# Reading a nanobody interface, substitution by substitution

Our target is a DUF3558 domain-containing protein from Streptomyces: MRFARTLATAGTVVALASVSACGLPSAGSPQEAGDFLKSTLHCESIDIASPPEVQRVEAMGMTGINGGGECEDPAGDDGDVDFLTIEDMEAFQTAVKGDDDEQDELMIGDDFVVDPSSDDQRHQLLKAGLLFLNCTPDFKAPPGKTADDGEIEGCSTTDYSEDLD

Our starting nanobody, numbered sequentially along the chain, is: EVQLVESGGGVVQPGGSLRLSCAASGFTFRLKGMYWYRQAAGIERELIASILRIGGKYYVDSVKGRFTISRDNSENTMYLQMNSLRAEDTGLYYCAALPYIFRLDDDLLYWGQGTLVTVSS

Here is the predicted structure of the unmutated complex.
Amino acid sequence: MRFARTLATAGTVVALASVSACGLPSAGSPQEAGDFLKSTLHCESIDIASPPEVQRVEAMGMTGINGGGECEDPAGDDGDVDFLTIEDMEAFQTAVKGDDDEQDELMIGDDFVVDPSSDDQRHQLLKAGLLFLNCTPDFKAPPGKTADDGEIEGCSTTDYSEDLD
Amino acid sequence: EVQLVESGGGVVQPGGSLRLSCAASGFTFRLKGMYWYRQAAGIERELIASILRIGGKYYVDSVKGRFTISRDNSENTMYLQMNSLRAEDTGLYYCAALPYIFRLDDDLLYWGQGTLVTVSS
């Protein structure tokens, strides 16, 4: 007899939207990630990347993705917002950690990543449950902020961003 | 007005190094991809390296291991560190930028004017 798959060991009783065992929003598809952004940032439209477009981005070194798109013309800001849906979050975070450039602007859910264009967008995404991905060495959240382990050693998820100050 | 300004080209001996810079200005939108193209005399421009805002880097096989692309988001500047230069690296080097991650279409790119790299003994 197989037991039915239960929610993760965290035991959360919240059955609202797509909430993972670690409490991060989960999308499940590029269309659902687009819907999340549209409701959160009030995008005028969502442009979903085609399979050939995703393949080209993968060939440019973006590993662990299976889709993505763009939130166009979000309310209150003229900055469009890109997102990626992630098939292998461990591979994705490994690629981010391996990049010498600063990457503390990315915000992640359970299976998708968002690149916000403004502080207002970052605030709205935090309220919607996304966290910042921080893969800089020796990062510690300042007082009043939290940090949890990412999918690999050396990466964290956090509600802290230097830009939001 | 959108501007991409390359600098750092020059004459160098084989085995030498150069660091190219591309400073971007005049945008009301974020650059999502930045690219180095190279054009040798009588040949079409070729993509040699790219960097995506959301993390990805790419190099064509002929420069992999010798060239390193990087960016400074706070300065809207992209760099190309070129080591172990060879005669076949001679050409006009262009910076290009795109406000999209998922599209690479020459008609949508913003272009700099180029900086000349000459590798000769």
């Amino acid at each position: 007899m197989r037991f039915a798959r239960t929610l993760a060991t965290a035991g959360t009783v919240v059955a609202l939207a797509s909430v993972s065992a670690c409490g991060l929003p989960s999308a499940g598809s590029p269309q659902e990630a687009g819907d999340f952004l549209k409701s959160t940032l009030h995008c005028e439209s969502i442009d979903i990347a085609s399979p050939p477009e995703v393949q080209r981005v993968e060939a440019m070194g973006m590993t662990g993705i299976n889709g993505g798109g763009e939130c166009e013309d979000p309310a209150g800001d003229d900055g469009d917002v890109d997102f990626l849906t992630i098939e292998d979050m461990e591979a994705f975070q490994t690629a981010v950690k391996g990049d010498d450039d600063e990457q503390d602007e990315l915000m992640i859910g359970d299976d998708f990543v968002v690149d916000p264009s403004s502080d207002d967008q970052r605030h709205q995404l935090l309220k919607a449950g996304l966290l910042f991905l921080n893969c800089t060495p020796d990062f510690k959240a300042p007082p009043g902020k939290t940090a949890d382990d990412g999918e690999i050693e050396g990466c964290s998820t956090t509600d802290y961003s230097e830009d939001l100050d | 007005e959108v501007q991409l300004v390359e600098s750092g080209g020059g004459v160098v001996q084989p085995g030498g190094s150069l660091r190219l810079s591309c400073a971007a200005s005049g945008f009301t939108f974020r650059l999502k991809g930045m690219y180095w193209y190279r054009q040798a005399a009588g040949i079409e421009r070729e993509l040699i390296a790219s960097i995506l805002r959301i993390g990805g880097k790419y190099y064509v096989d002929s420069v992999k291991g010798r060239f390193t692309i990087s960016r400074d988001n706070s300065e809207n500047t992209m760099y190309l560190q070129m080591n172990s230069l060879r005669a076949e690296d001679t050409g006009l080097y262009y910076c290009a930028a795109l406000p999209y991650i998922f599209r690479l279409d020459d008609d949508l790119l913003y272009w700099g004017q180029g900086t000349l790299v000459t590798v000769s003994s």

Every structure and outcome here is a computed prediction, with no experiment behind it.

## The acidic patch and its nonpolar neighbours

We begin with K to V at position 32, in CDR1, and L to V at position 52, in CDR2. The variant ranks far worse than the start, which remains our reference. K32 forms salt bridges with target E70 and D82, and L52 rests against target M60. Valine is shorter than either and uncharged, though with no reliable pose we can only suspect these losses.

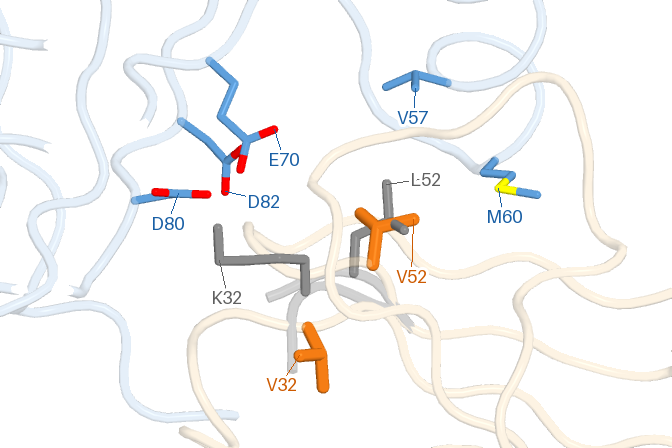
Substitutions at positions 32 and 52 are laid onto the reference pose, with old side chains gray, new ones orange and target residues, including M60, E70 and D82, blue. The close-ups each come from a single predicted structure, whose polar contacts are dashed; the text goes by what most predictions agree on, which may be fewer bonds.

In CDR3 we try I to Y at position 101 and F to Q at position 102. Predicted affinity decreases sharply. The original pair covers target V57, L84 and their neighbours, and the model cannot place the variant confidently. More polar side chains probably suit that surface poorly.

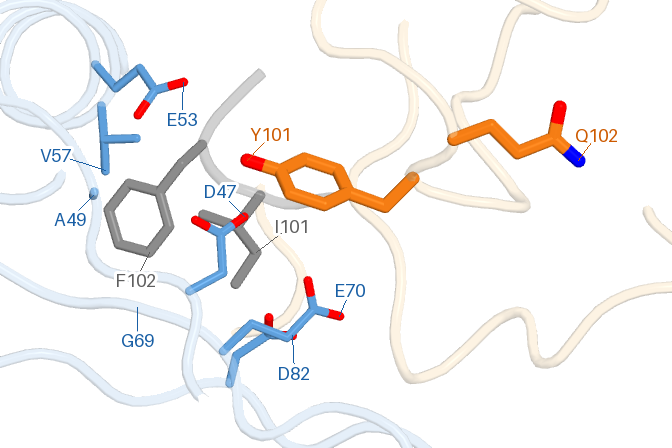
Substitutions at positions 101 and 102 are overlaid on the reference pose near target E53, V57 and D82.

Next come I to K at position 54, in CDR2, and L to D at position 104, in CDR3. This pair ranks far lower, again without a dependable pose. I54 nestles against target L84, L106 and D115, where burying a charge could be costly, while L104 only grazes target M60.

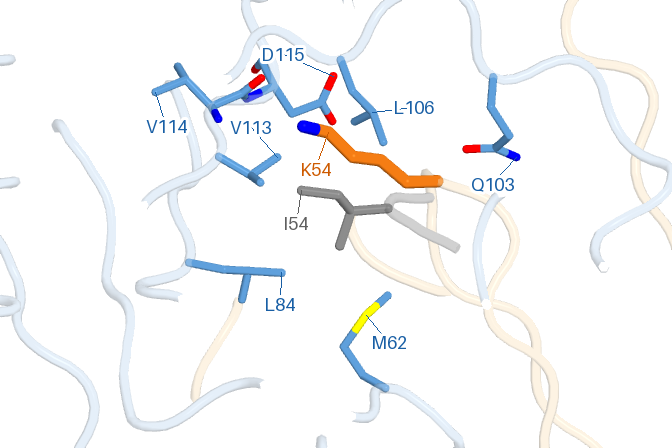
I to K at position 54 is overlaid on the reference pose beside target L84, L106 and D115.

Now we combine L to I at position 31 with L to D at position 104. The design ranks better and becomes the reference. Position 31 makes no lasting contact either way, but binder D104 lies against target R56, a plausible charge match. Binder R53 and K57 also gain salt bridges. In hindsight, K54 looks like the previous round's problem.

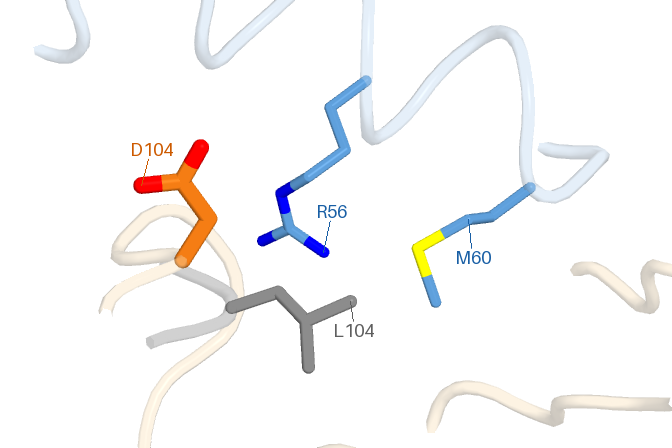
L to D at position 104 appears with target R56 and M60.

## CDR2 and the surface around target M60

We pair I to K at position 54 with F to W at position 102. By the model, binding becomes much less likely. The nanobody docks differently: K54 trades isoleucine's packing for a salt bridge with target E105, and W102 takes over target M62, L84 and L106, formerly covered by I54.

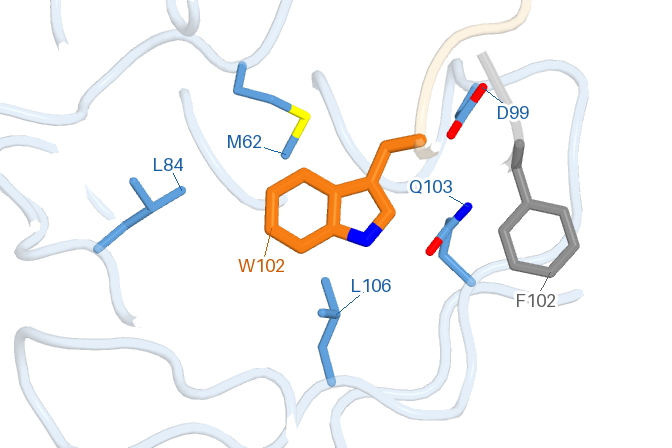
F to W at position 102 appears near target M62, L84 and L106, with the reference laid onto the new pose.

What about L to R at position 52 with Y to V at position 58? The result ranks far worse. Both positions still touch target M60, but binder K57 loses its backbone hydrogen bond to that residue. Perhaps the added charge or the missing ring unsettles CDR2.

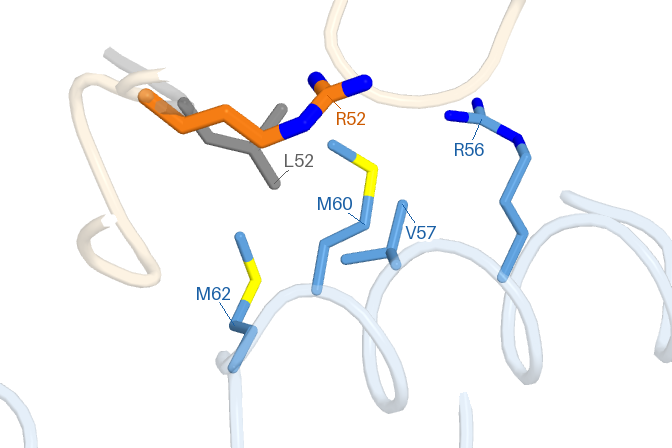
L to R at position 52 is shown with target V57, M60 and M62.

The next round brings R to D at position 30 and I to F at position 54. It is predicted to impair binding. F54 keeps isoleucine's partners, so suspicion falls on position 30. Arginine there pairs with target D115 and hydrogen-bonds to the nearby backbone, whereas aspartate turns to target R122.

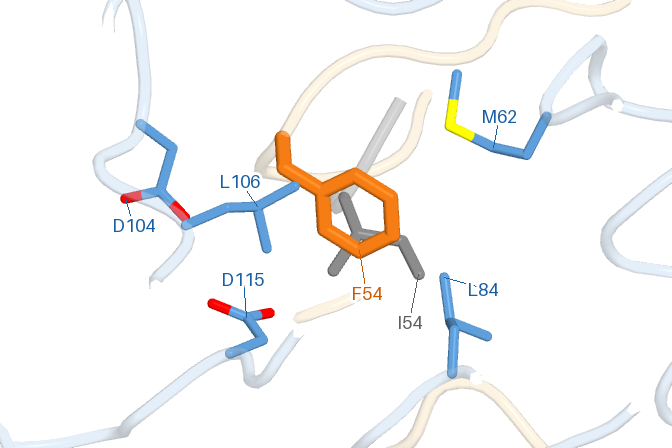
I to F at position 54 sits among target M62, L84, L106 and D115.

Take Y to K at position 58 with I to E at position 101. This variant ranks much lower. K58 still meets target M60, but the pose shifts and E101 loses isoleucine's hold on target R56, V57 and D82. Repulsion from that aspartate is a reasonable guess.

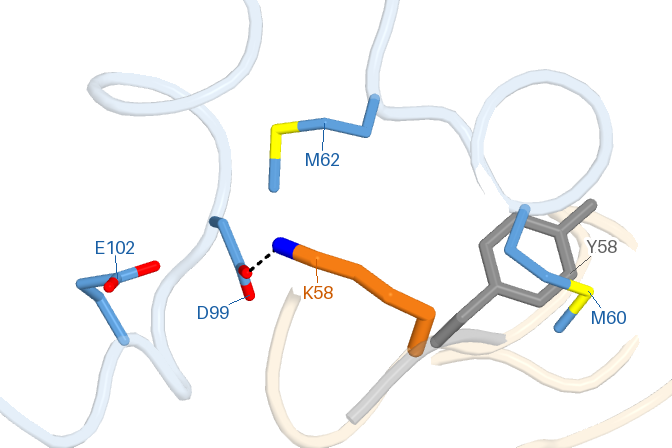
Y to K at position 58 appears near target M60, with the reference laid onto the new pose.

We then try L to A at position 52 and I to L at position 101. The ranking is essentially unchanged, so we keep the reference. A52 still reaches target M60, and L101 preserves isoleucine's contacts. Both sites seem to allow some nonpolar variation.

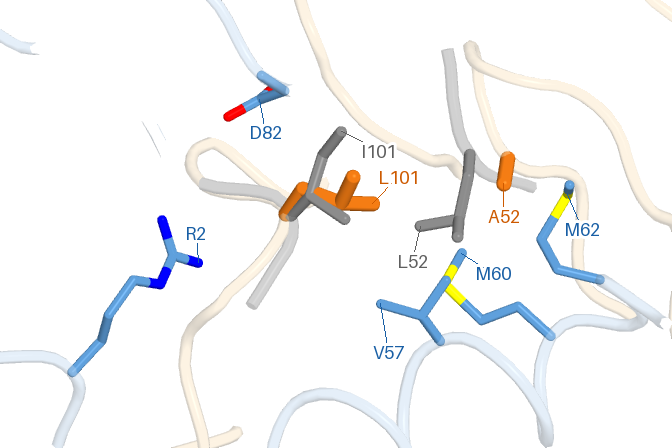
Substitutions at positions 52 and 101 are shown with target V57, M60 and D82.

Now consider K to V at position 57 and Y to N at position 100. Predicted affinity decreases. V57 touches target D99 but gives up lysine's salt bridges to target D99 and D101, along with the backbone bond to target M60. Position 100 only brushes target E70 in either form.

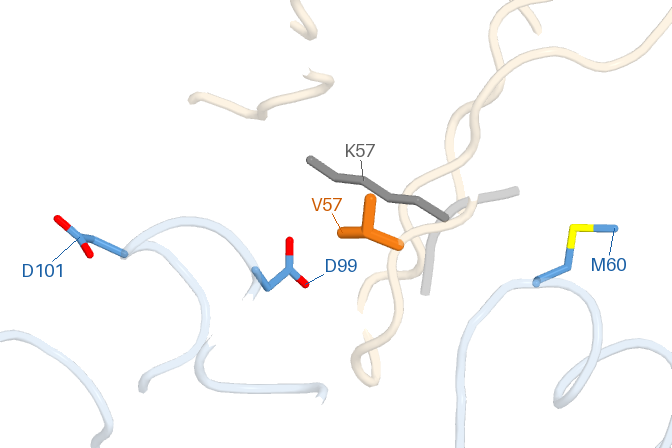
K to V at position 57 appears beside target M60, D99 and D101.

## CDR3 and the target helix around R56

Here we make I to L at position 101 and F to K at position 102. The design ranks far worse. No trustworthy pose emerges, but L101 is tolerated in an earlier pairing, so lysine is the likelier cause. A flexible, charged chain is a poor stand-in for a ring lying across target A49, V54, V57 and L84.

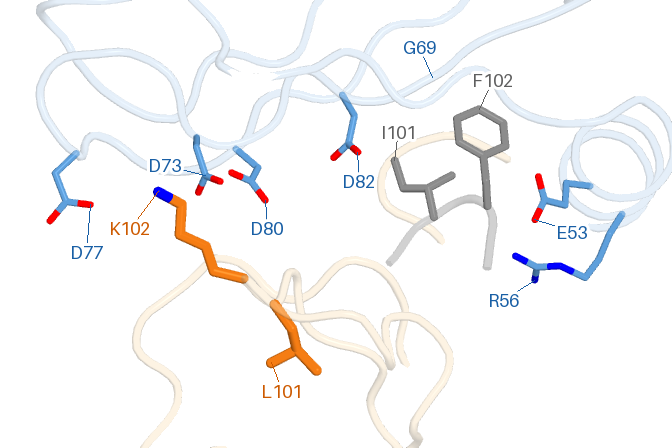
Substitutions at positions 101 and 102 are overlaid on the reference pose near target E53, R56 and D82.

With L to Y at position 52 and F to L at position 102, the nanobody ranks lower. Y52 extends its contact from target M60 to V57 and M62, yet L102 merely skims target E53. Being hydrophobic is apparently not enough to replace phenylalanine's broad face.

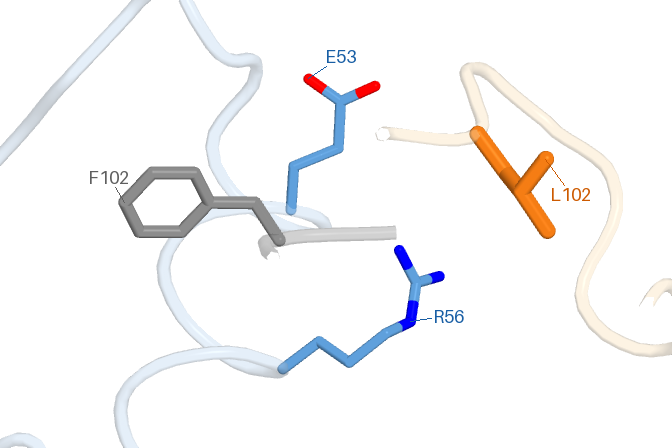
F to L at position 102 appears near target E53 and R56, with the reference laid onto the new pose.

We revisit K to V at position 57, now with R to H at position 103. It ranks about level, and the reference stays. H103 exchanges arginine's salt bridges to target D47 and E72 for contact with target R56. In a shifted pose, V57 finds a backbone bond to target A95. New contacts may offset the lost ones, so K57 does not look indispensable.

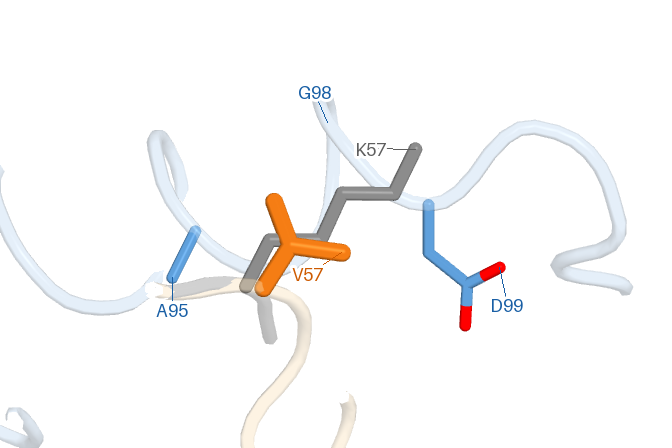
K to V at position 57 appears near target A95, G98 and D99, with the reference laid onto the new pose.

Further along CDR3, we try D to N at position 104 and D to P at position 106. This pair is predicted to improve binding, and we carry both forward. N104 stays against target R56, and position 106 has no steady partner before or after, so the contacts explain little. Shedding negative charge near an acidic target might help, as might a stiffer loop.

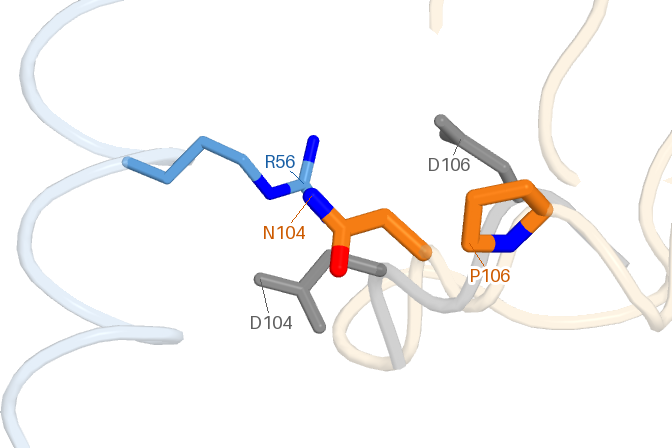
Substitutions at positions 104 and 106 are shown with target R56.

## Where the three loops meet

We turn to G to I at position 33, in CDR1, with I to L at position 101. The variant ranks higher and becomes the reference. I33 reaches target M60, which glycine does not, while L101 keeps target D82 and swaps a backbone bond to target R56 for packing against V57. Fuller nonpolar packing may outweigh binder K32's lost salt bridge to target E70, though neither substitution can claim sole credit.

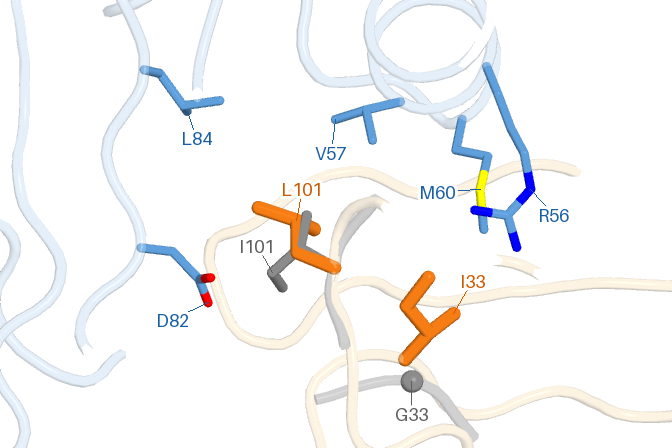
Substitutions at positions 33 and 101 appear with target V57, M60 and D82.

Then come I to P at position 54 and Y to W at position 100. Predicted affinity decreases steeply, and the reference stands. W100 engages target E70 and D80 more than tyrosine does, but P54 loses the packing on target M62, L84, L106 and D115. The pose shifts and binder R30 loses its hydrogen bonds to the target backbone, possibly because proline distorts CDR2.

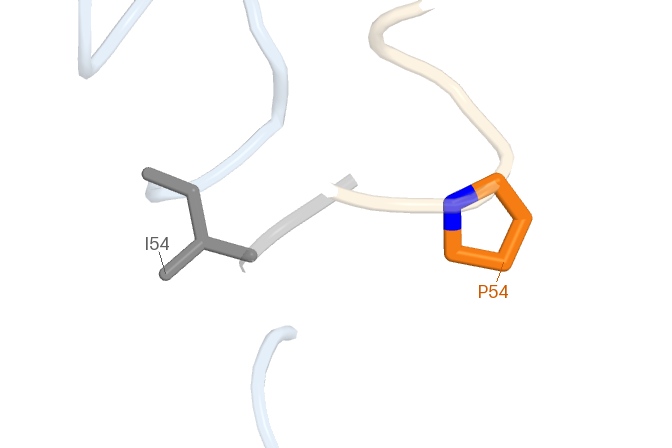
I to P at position 54 is shown with the reference laid onto the new pose.

## The interface as a whole

Our best design carries I31, I33, L101, N104 and P106, and ranks far better than the start: EVQLVESGGGVVQPGGSLRLSCAASGFTFRIKIMYWYRQAAGIERELIASILRIGGKYYVDSVKGRFTISRDNSENTMYLQMNSLRAEDTGLYYCAALPYLFRNDPDLLYWGQGTLVTVSS

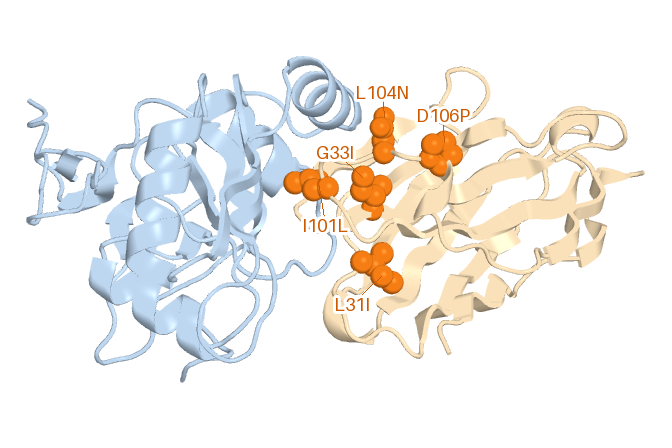
The final complex shows the target in pale blue and the binder in pale orange, with side chains that differ from the start as orange spheres.

So what does this target want? The predictions favor a nonpolar centre on the binder: isoleucine at 54 against target M62, L84 and L106, phenylalanine at 102 between the target's helix and strands, and leucine or isoleucine at 101. Around target M60 they favor hydrophobic or aromatic side chains, here I33, Y35, L52 and Y58.

Around that centre they favor positive charge, with binder R30, K32, R53, K57 and framework R71 meeting target aspartates. At binder positions 104 and 106, neutral asparagine and proline together outrank two aspartates.

Because the substitutions come in pairs, the warnings are inferences. The predictions argue against lysine or proline at 54, acids at 30 or 101, and replacing F102, even with leucine or tryptophan.